User: How does this starting design, a 68-residue minibinder, sit on its target, the CRISPR system Cms protein Csm2 from Peptoniphilus?

Binder: QNYSKRNILLLYGFYAAMFFYPSEAPRFLARLKELAAEGKLSKEKVAGAEKYFNENYERMKKEAEAQQ

Target: MELTKTNYVDQAEKVMNNLKKNNKNKIILTTSKIRNILTTTATIFDKVKRNQGKLSIEEVSDVQNLRMKLVYEYGRDELGNKENGVRDFIDKSNLIEEIKKIGDDREKLIIYCKYVEALVAYHRYFGGKDN

Co-folded model of the target and the binder:
């Protein structure tokens, strides 16, 4: 499935509604964990939405750094052996695969960043646990 | 051979750790070697990761500490 201007909100809601939950029906992924994974996206979004055309070399580098940080956080959670919800979130949101599709396409990066904002918003809406 | 997405991402996570947080890289490498011994990752790719680690770890760790 491909993220678009018209579907990214629905996809974010679907993802958050389907995250792993504990035995009390609460989402395992905490607000602190999702913020740690996604914080730098907002900074990049502010920069890239002011420009036009293909992404500059610096902007593409920023996207590759985001991708590497996602991969690192996925691997770190795998090492922990406990169910912290990070791998589940990254798998169900498909963020690593979506970020790989961006290349130098500014519109795709903007849609990706808006999707991340929607994911954070719906995480809060579905009662994501602080800390 | 088809290896699981999770195990392939752990291999990539090792390289990301070397670049961003080298002090975490030994934990990644130890797990990669276990998976290779179990046939769940390519022994060749994990040997390459270990070679990369041996060649670069002390330099990258020192560089990361100097930036603190």
């Amino acid at each position: 499935m491909e993220l678009t201007k018209t579907n990214y909100v629905d996809q974010a809601e679907k993802v958050m509604n389907n995250l792993k939950k504990n035995n009390k029906n609460k989402i395992i992924l905490t607000t602190s964990k999702i913020r740690n994974i996604l914080t730098t996206t907002a900074t990049i979004f502010d920069k890239v939405k002011r420009n036009q055309g293909k992404l500059s070399i610096e902007e593409v580098s920023d996207v590759q750094n985001l991708r590497m940080k996602l991969v690192y956080e996925y691997g770190r959670d795998e090492l922990g052996n406990k169910e912290n919800g990070v791998r589940d979130f990254i798998d169900k949101s498909n963020l690593i695969e979506e970020i790989k599709k961006i290349g130098d396409d500014r519109e795709k990066l903007i849609i990706y960043c808006k999707y991340v904002e929607a994911l954070v918003a719906y995480h809060r809406y579905f009662g994501g646990k602080d800390n | 051979q088809n290896y699981s997405k999770r195990n392939i991402l752990l291999l990539y996570g090792f390289y990301a750790a070397m670049f961003f947080y080298p002090s975490e890289a030994p934990r990644f490498l130890a797990r990669l070697k276990e998976l290779a011994a179990e046939g769940k990752l390519s022994k060749e790719k994990v040997a390459g990761a270990e070679k990369y680690f041996n060649e670069n770890y002390e330099r990258m760790k020192k560089e990361a500490e100097a930036q603190q």

Reply: The structures and binding effects described here are all predicted, not measured. The binder lays its first two helices across a mostly helical surface. On helix 1, K5 and R6 form salt bridges with target D91 and E78, L9 rests against target Y74 and I96, and F19 and F20 cover target M68. Binder A16, A17, loop residue Y21 and helix 2 residues E24 and F28 surround target Y72. Binder L10, R27, F28 and R31 gather around target L79.

User: What is the verdict on G13->S, F19->Y and A64->K?

Reply: G13 grazes target V71 and Y72, F19 meets target M68, and A64, on helix 3, has no steady contact. The prediction is beneficial, so this mutant becomes the reference, the design that further swaps build on. S13 settles against target V71 and Y19 keeps target M68. Serine may fill a small gap and steady the helix better than glycine, though the swaps' effects are not separated here.

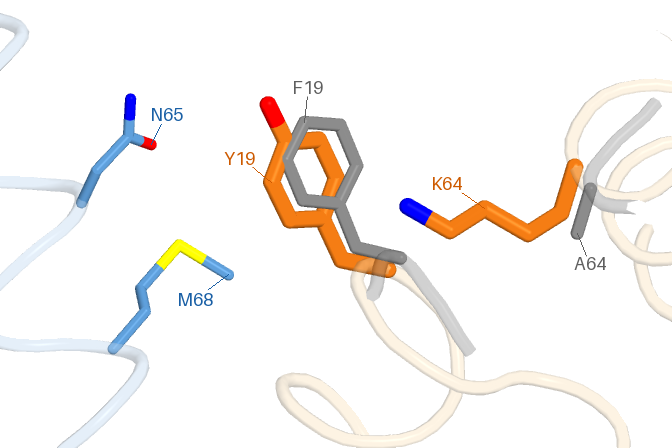
F19->Y and A64->K, with old side chains gray, new ones orange, and target N65 and M68 blue. In every panel, a dashed line is a polar contact in that particular model; the text counts only contacts that most of the models share.

User: Is the mutant with K5->H, R6->N and S13->W worth pursuing?

Reply: In the reference, K5 brushes target D91 and N94, R6 pairs with target D91 and lies against Y74 and R87, and S13 meets target V71. No, it is predicted to bind far worse. It has no reliable placement, perhaps because a salt bridge disappears while tryptophan crowds a tight spot.

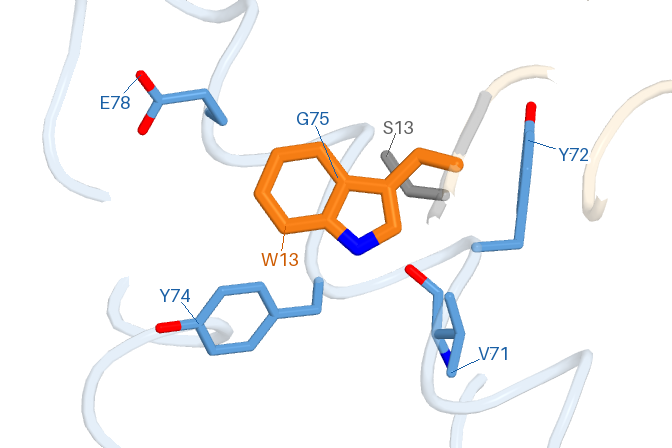
S13->W with target V71, Y72, Y74 and G75.

User: How do R6->Y, F28->V and R31->V change affinity?

Reply: R6 pairs with target D91, F28 spans target Y72, G75, R76 and L79, and R31 leans on target L79. Predicted affinity falls steeply, and the binding mode becomes uncertain. The valines probably lack the reach to cover that patch, and they suit helices less well.

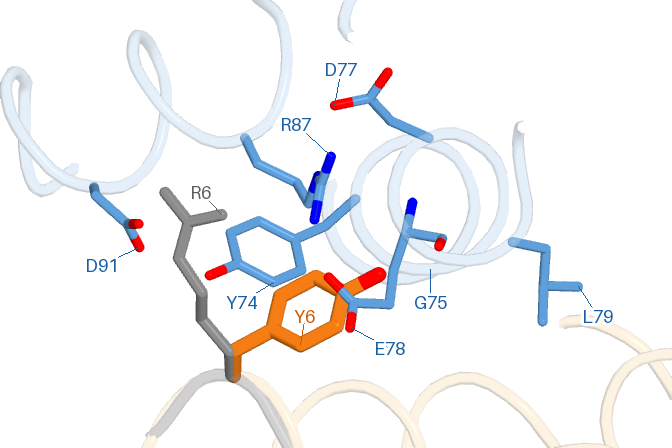
R6->Y, laid onto the reference pose, with target Y74, E78, R87 and D91.

User: Evaluate Y12->R with Y19->F: better, worse or equivalent?

Reply: Y12, on helix 1, skims target V71, and Y19 touches target M68. This is a much worse binder in the model, with no dependable pose. F19 is tolerated in the starting design, so a charge beside nonpolar target V71 is suspect, but losing the Y19 hydroxyl could also matter.

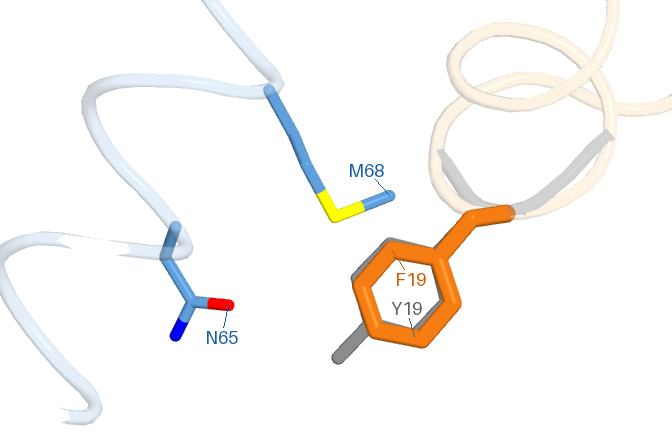
Y19->F with target N65 and M68.

User: What do R6->W, L9->W and A16->F do to affinity?

Reply: R6 reaches target Y74, R87 and D91, L9 meets target Y74 and I96, and A16 faces target Y72. The swaps sharply lower computed affinity. No clear arrangement emerges; bulky rings along the contact face may hold helix 1 away from the target.

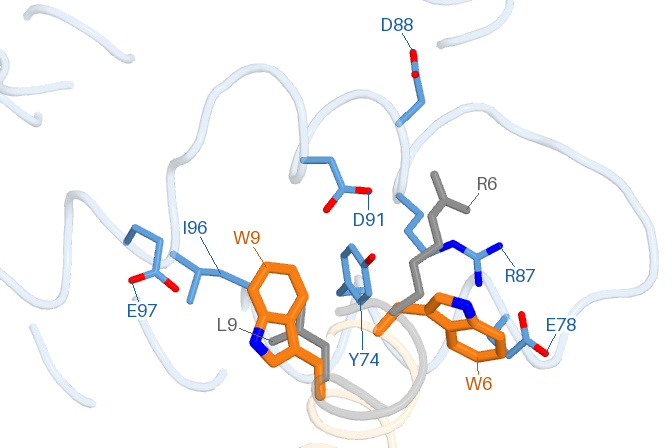
R6->W and L9->W with target Y74, R87, D91 and I96.

User: What is the verdict on L9->F with L10->R?

Reply: L9 sits against target Y74 and I96, and L10 against target G75, E78 and L79. The pair is predicted to be strongly detrimental. The new contacts are uncertain, but a rigid ring and a long charged chain plausibly disrupt the leucines' nonpolar fit.

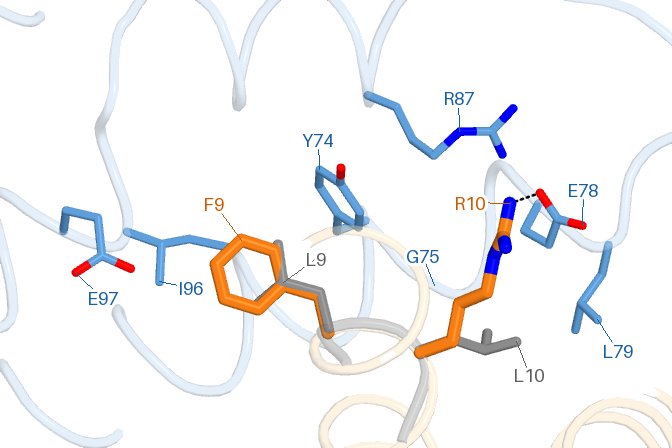
L9->F and L10->R with target Y74, E78, L79 and I96.

User: Is Y21->A with K62->A worth pursuing?

Reply: Y21 touches target Y72 from the loop, while K62, on helix 3, has no lasting contact. Yes, this mutant is predicted to bind better and becomes the reference. A21 still touches target Y72, binder F20 now reaches that ring too, and binder R6 gains a salt bridge with target E78 while leaving target K20 and Y74. A smaller loop residue may make room for F20, though K62->A could contribute.

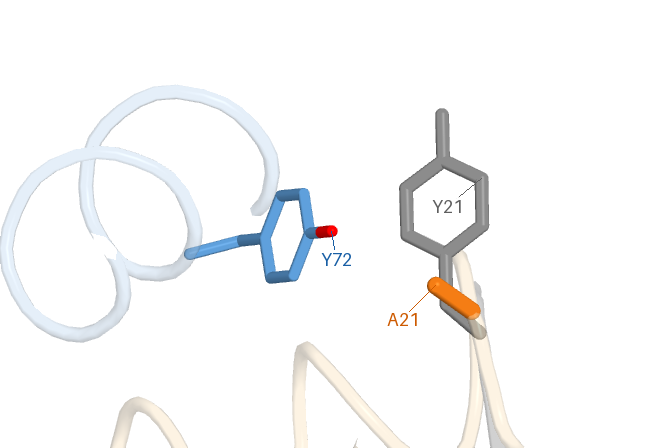
Y21->A with target Y72.

User: How do S13->Y, Y19->N and F20->D change affinity?

Reply: S13 meets target V71, Y19 meets target M68, and F20 covers target N65, M68, K69 and Y72. Affinity is expected to drop greatly. The binder has no settled position, possibly because polar groups replace the aromatic cover over target M68 while tyrosine overfills position 13.

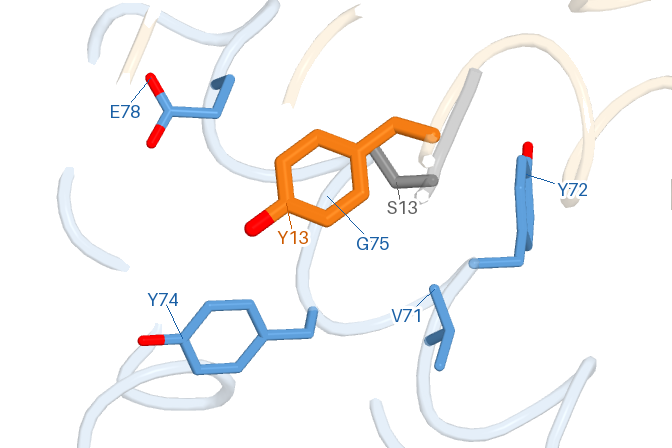
S13->Y with target V71, Y72, Y74 and G75.

User: Is the mutant with L10->F, S13->D and F28->E better, worse or equivalent?

Reply: L10 and F28 share target G75 and L79, F28 also reaches target Y72 and R76, and S13 touches target V71. It is predicted to be far worse, without a trustworthy pose. Burying carboxylates is costly because they must shed water, which may be the difficulty at positions 13 and 28.

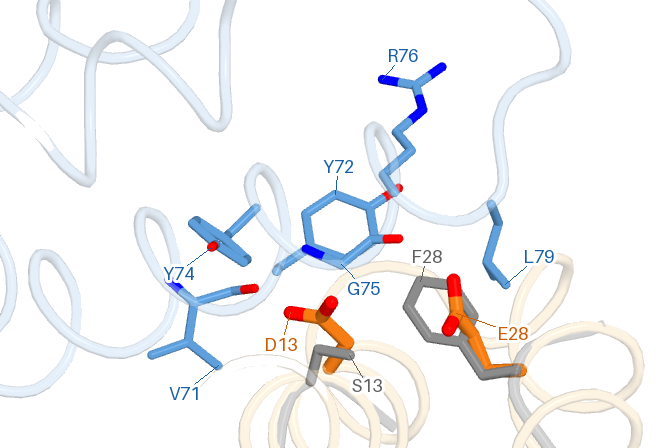
F28->E and S13->D, laid onto the reference pose, with target V71, Y72, R76 and L79.

User: What do E24->Y and R27->I do to affinity?

Reply: E24 hydrogen-bonds to target Y72 and forms a salt bridge with target R76. R27 lies along target L79 and hydrogen-bonds to its backbone. The swaps greatly lower modelled affinity. Y24 merely rests against target R76, and I27 hardly reaches target L79, so the lost polar links are the likely cause.

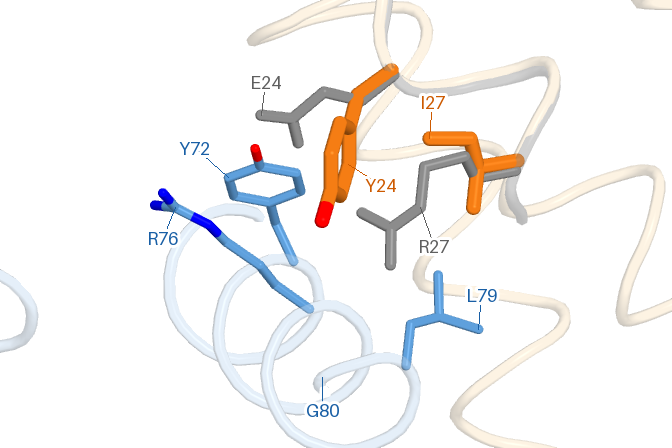
E24->Y and R27->I with target Y72, R76 and L79.

User: What is the verdict on A21->F?

Reply: A21 touches target Y72. The swap is detrimental in the prediction. F21 keeps that contact, but binder F20 loses its own with target Y72. As with tyrosine here, a ring at position 21 seems to compete with its neighbour.

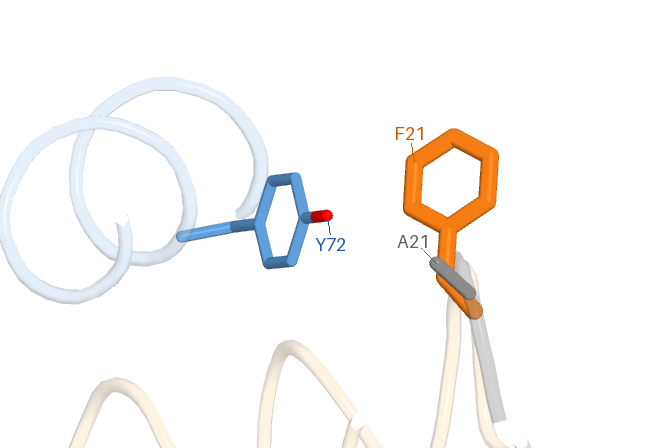
A21->F with target Y72.

User: Is L9->W with F20->Y worth pursuing?

Reply: L9 nestles among target V71, Y74 and I96, and F20 covers target N65, M68, K69 and Y72. No, predicted binding is much weaker, and the pose is unresolved. Tryptophan may be too large, or the added hydroxyl hard to bury.

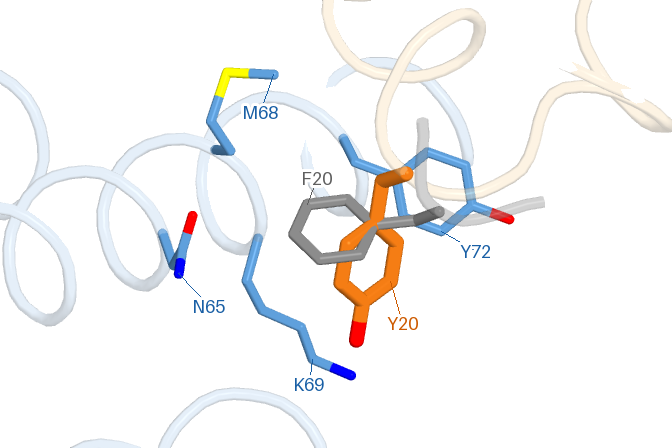
F20->Y with target N65, M68, K69 and Y72.

User: How do S13->F and A21->I change affinity?

Reply: S13 lies against target V71 and A21 against target Y72. The model indicates a large decrease and cannot place the binder reliably. Both swaps add bulk where the partners appear to need a close approach.

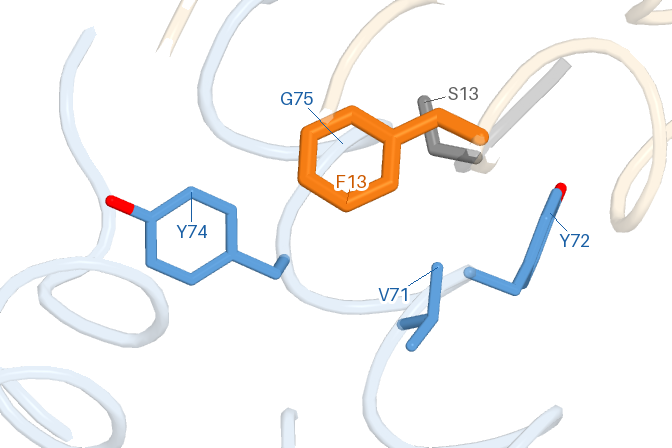
S13->F with target V71, Y72, Y74 and G75.

User: Evaluate R6->D, L10->R and A16->M: better, worse or equivalent?

Reply: R6 pairs with target E78 near the like-charged target R87, L10 meets target G75, E78 and L79, and A16 meets target M68 and Y72. The prediction is a worse binder. D6 hydrogen-bonds to target Y74, R10 and R31 form salt bridges with target E78, and M16 adds target V71. However, D6 sits near target D91 and R10 near target R87, so repulsion and the lost leucine packing may outweigh those gains.

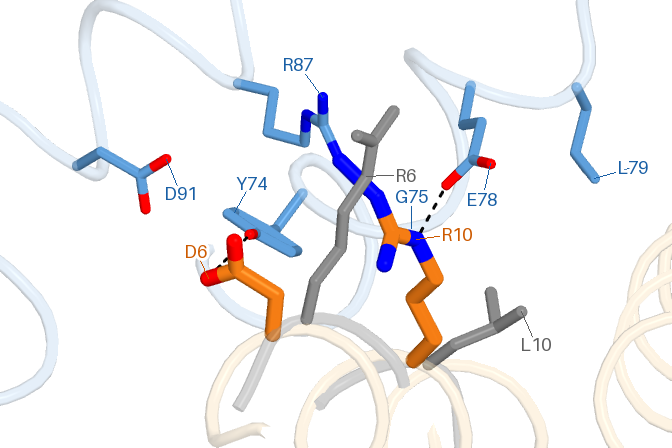
R6->D and L10->R with target Y74, E78, R87 and D91.

User: What does L10->I do to affinity?

Reply: L10 contacts target G75, E78 and L79. The swap raises predicted affinity, making this mutant the reference. I10 lies against target Y74 and E78, and binder R31 takes over from R6 in the salt bridge with target E78. Isoleucine's different branching may fit better while keeping the site nonpolar.

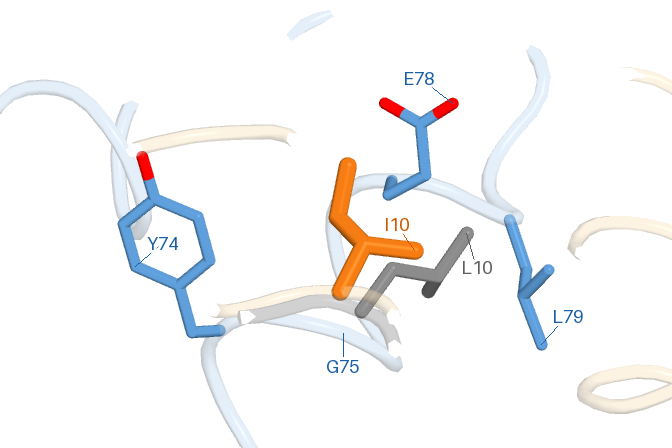
L10->I with target Y74, G75, E78 and L79.

User: What is the verdict on S13->A?

Reply: S13 rests against target V71. The swap is computed to be strongly detrimental. A13 keeps that contact, while binder E24 gains packing with target Y72 and binder R31 loses packing with target E78. The serine hydroxyl appears important, but these contacts do not explain so large a loss.

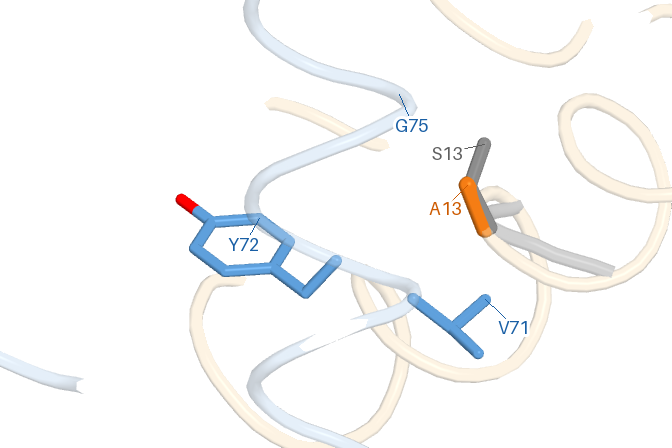
S13->A with target V71, Y72 and G75.

User: Is L9->A with R27->A worth pursuing?

Reply: L9 meets target Y74 and I96, and R27 holds target L79 through packing and a backbone hydrogen bond. No, it is expected to bind far worse. No convincing pose remains, presumably because alanine is too short to serve at either site.

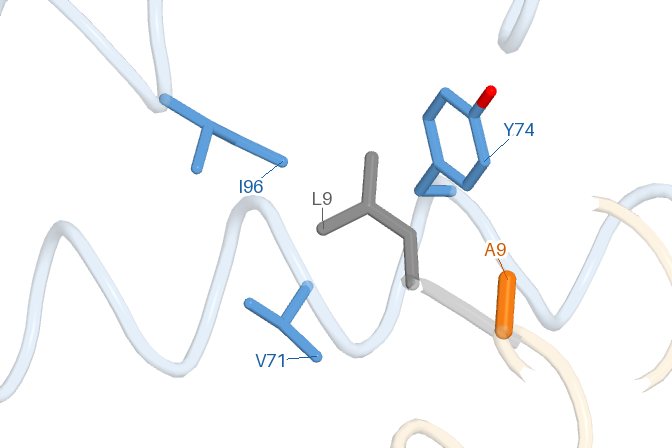
L9->A with target V71, Y74 and I96.

User: How does Y12->M change affinity?

Reply: Y12 only brushes target V71. The swap lowers predicted affinity. M12 makes the same glancing contact, so the interface offers no clear explanation.

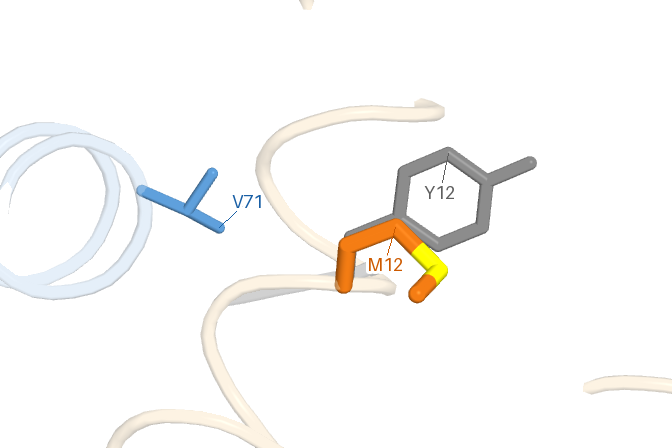
Y12->M with target V71.

User: Which design comes out best overall?

Reply: The reference carrying L10->I, G13->S, F19->Y, Y21->A, K62->A and A64->K. It is predicted to bind far better than the start, with a confidently modelled interface.

Its sequence: QNYSKRNILILYSFYAAMYFAPSEAPRFLARLKELAAEGKLSKEKVAGAEKYFNENYERMKAEKEAQQ

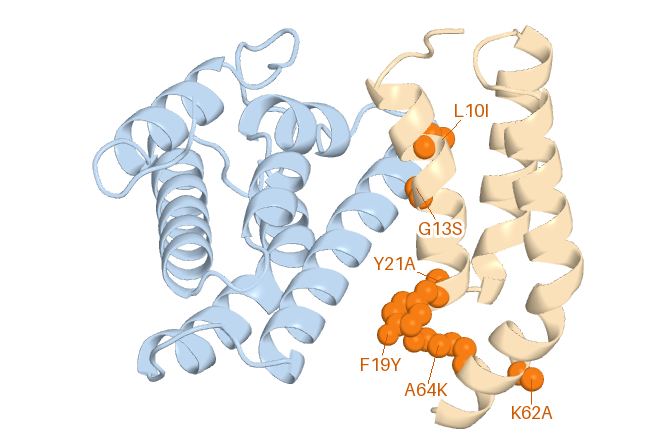
The whole final complex, target pale blue and binder pale orange, with side chains that differ from the start as orange spheres.

User: What does this target want from a binder?

Reply: The predictions favor medium-sized aliphatic residues against target Y74: leucine at binder position 9 and isoleucine at 10. Position 13, against target V71, favors serine, and even alanine is a poor substitute. Around target M68 and Y72, the favored arrangement combines aromatic Y19, F20 and F28 with small A16, A17 and A21. Tyrosine is also preferred to methionine at 12.

Polar links border that core: binder E24 to target Y72 and R76, R27 to the backbone of target L79, R31 to target E78, and R6 to target Y74 and D91.

The predictions argue against bulk at 13 or 21, large rings at 9, new charges in the nonpolar patch, and shortening L9, R27 or F28. Single swaps support the preferences at 10, 12, 13 and 21; the others rest on combined swaps and modelled contacts, so they are less certain.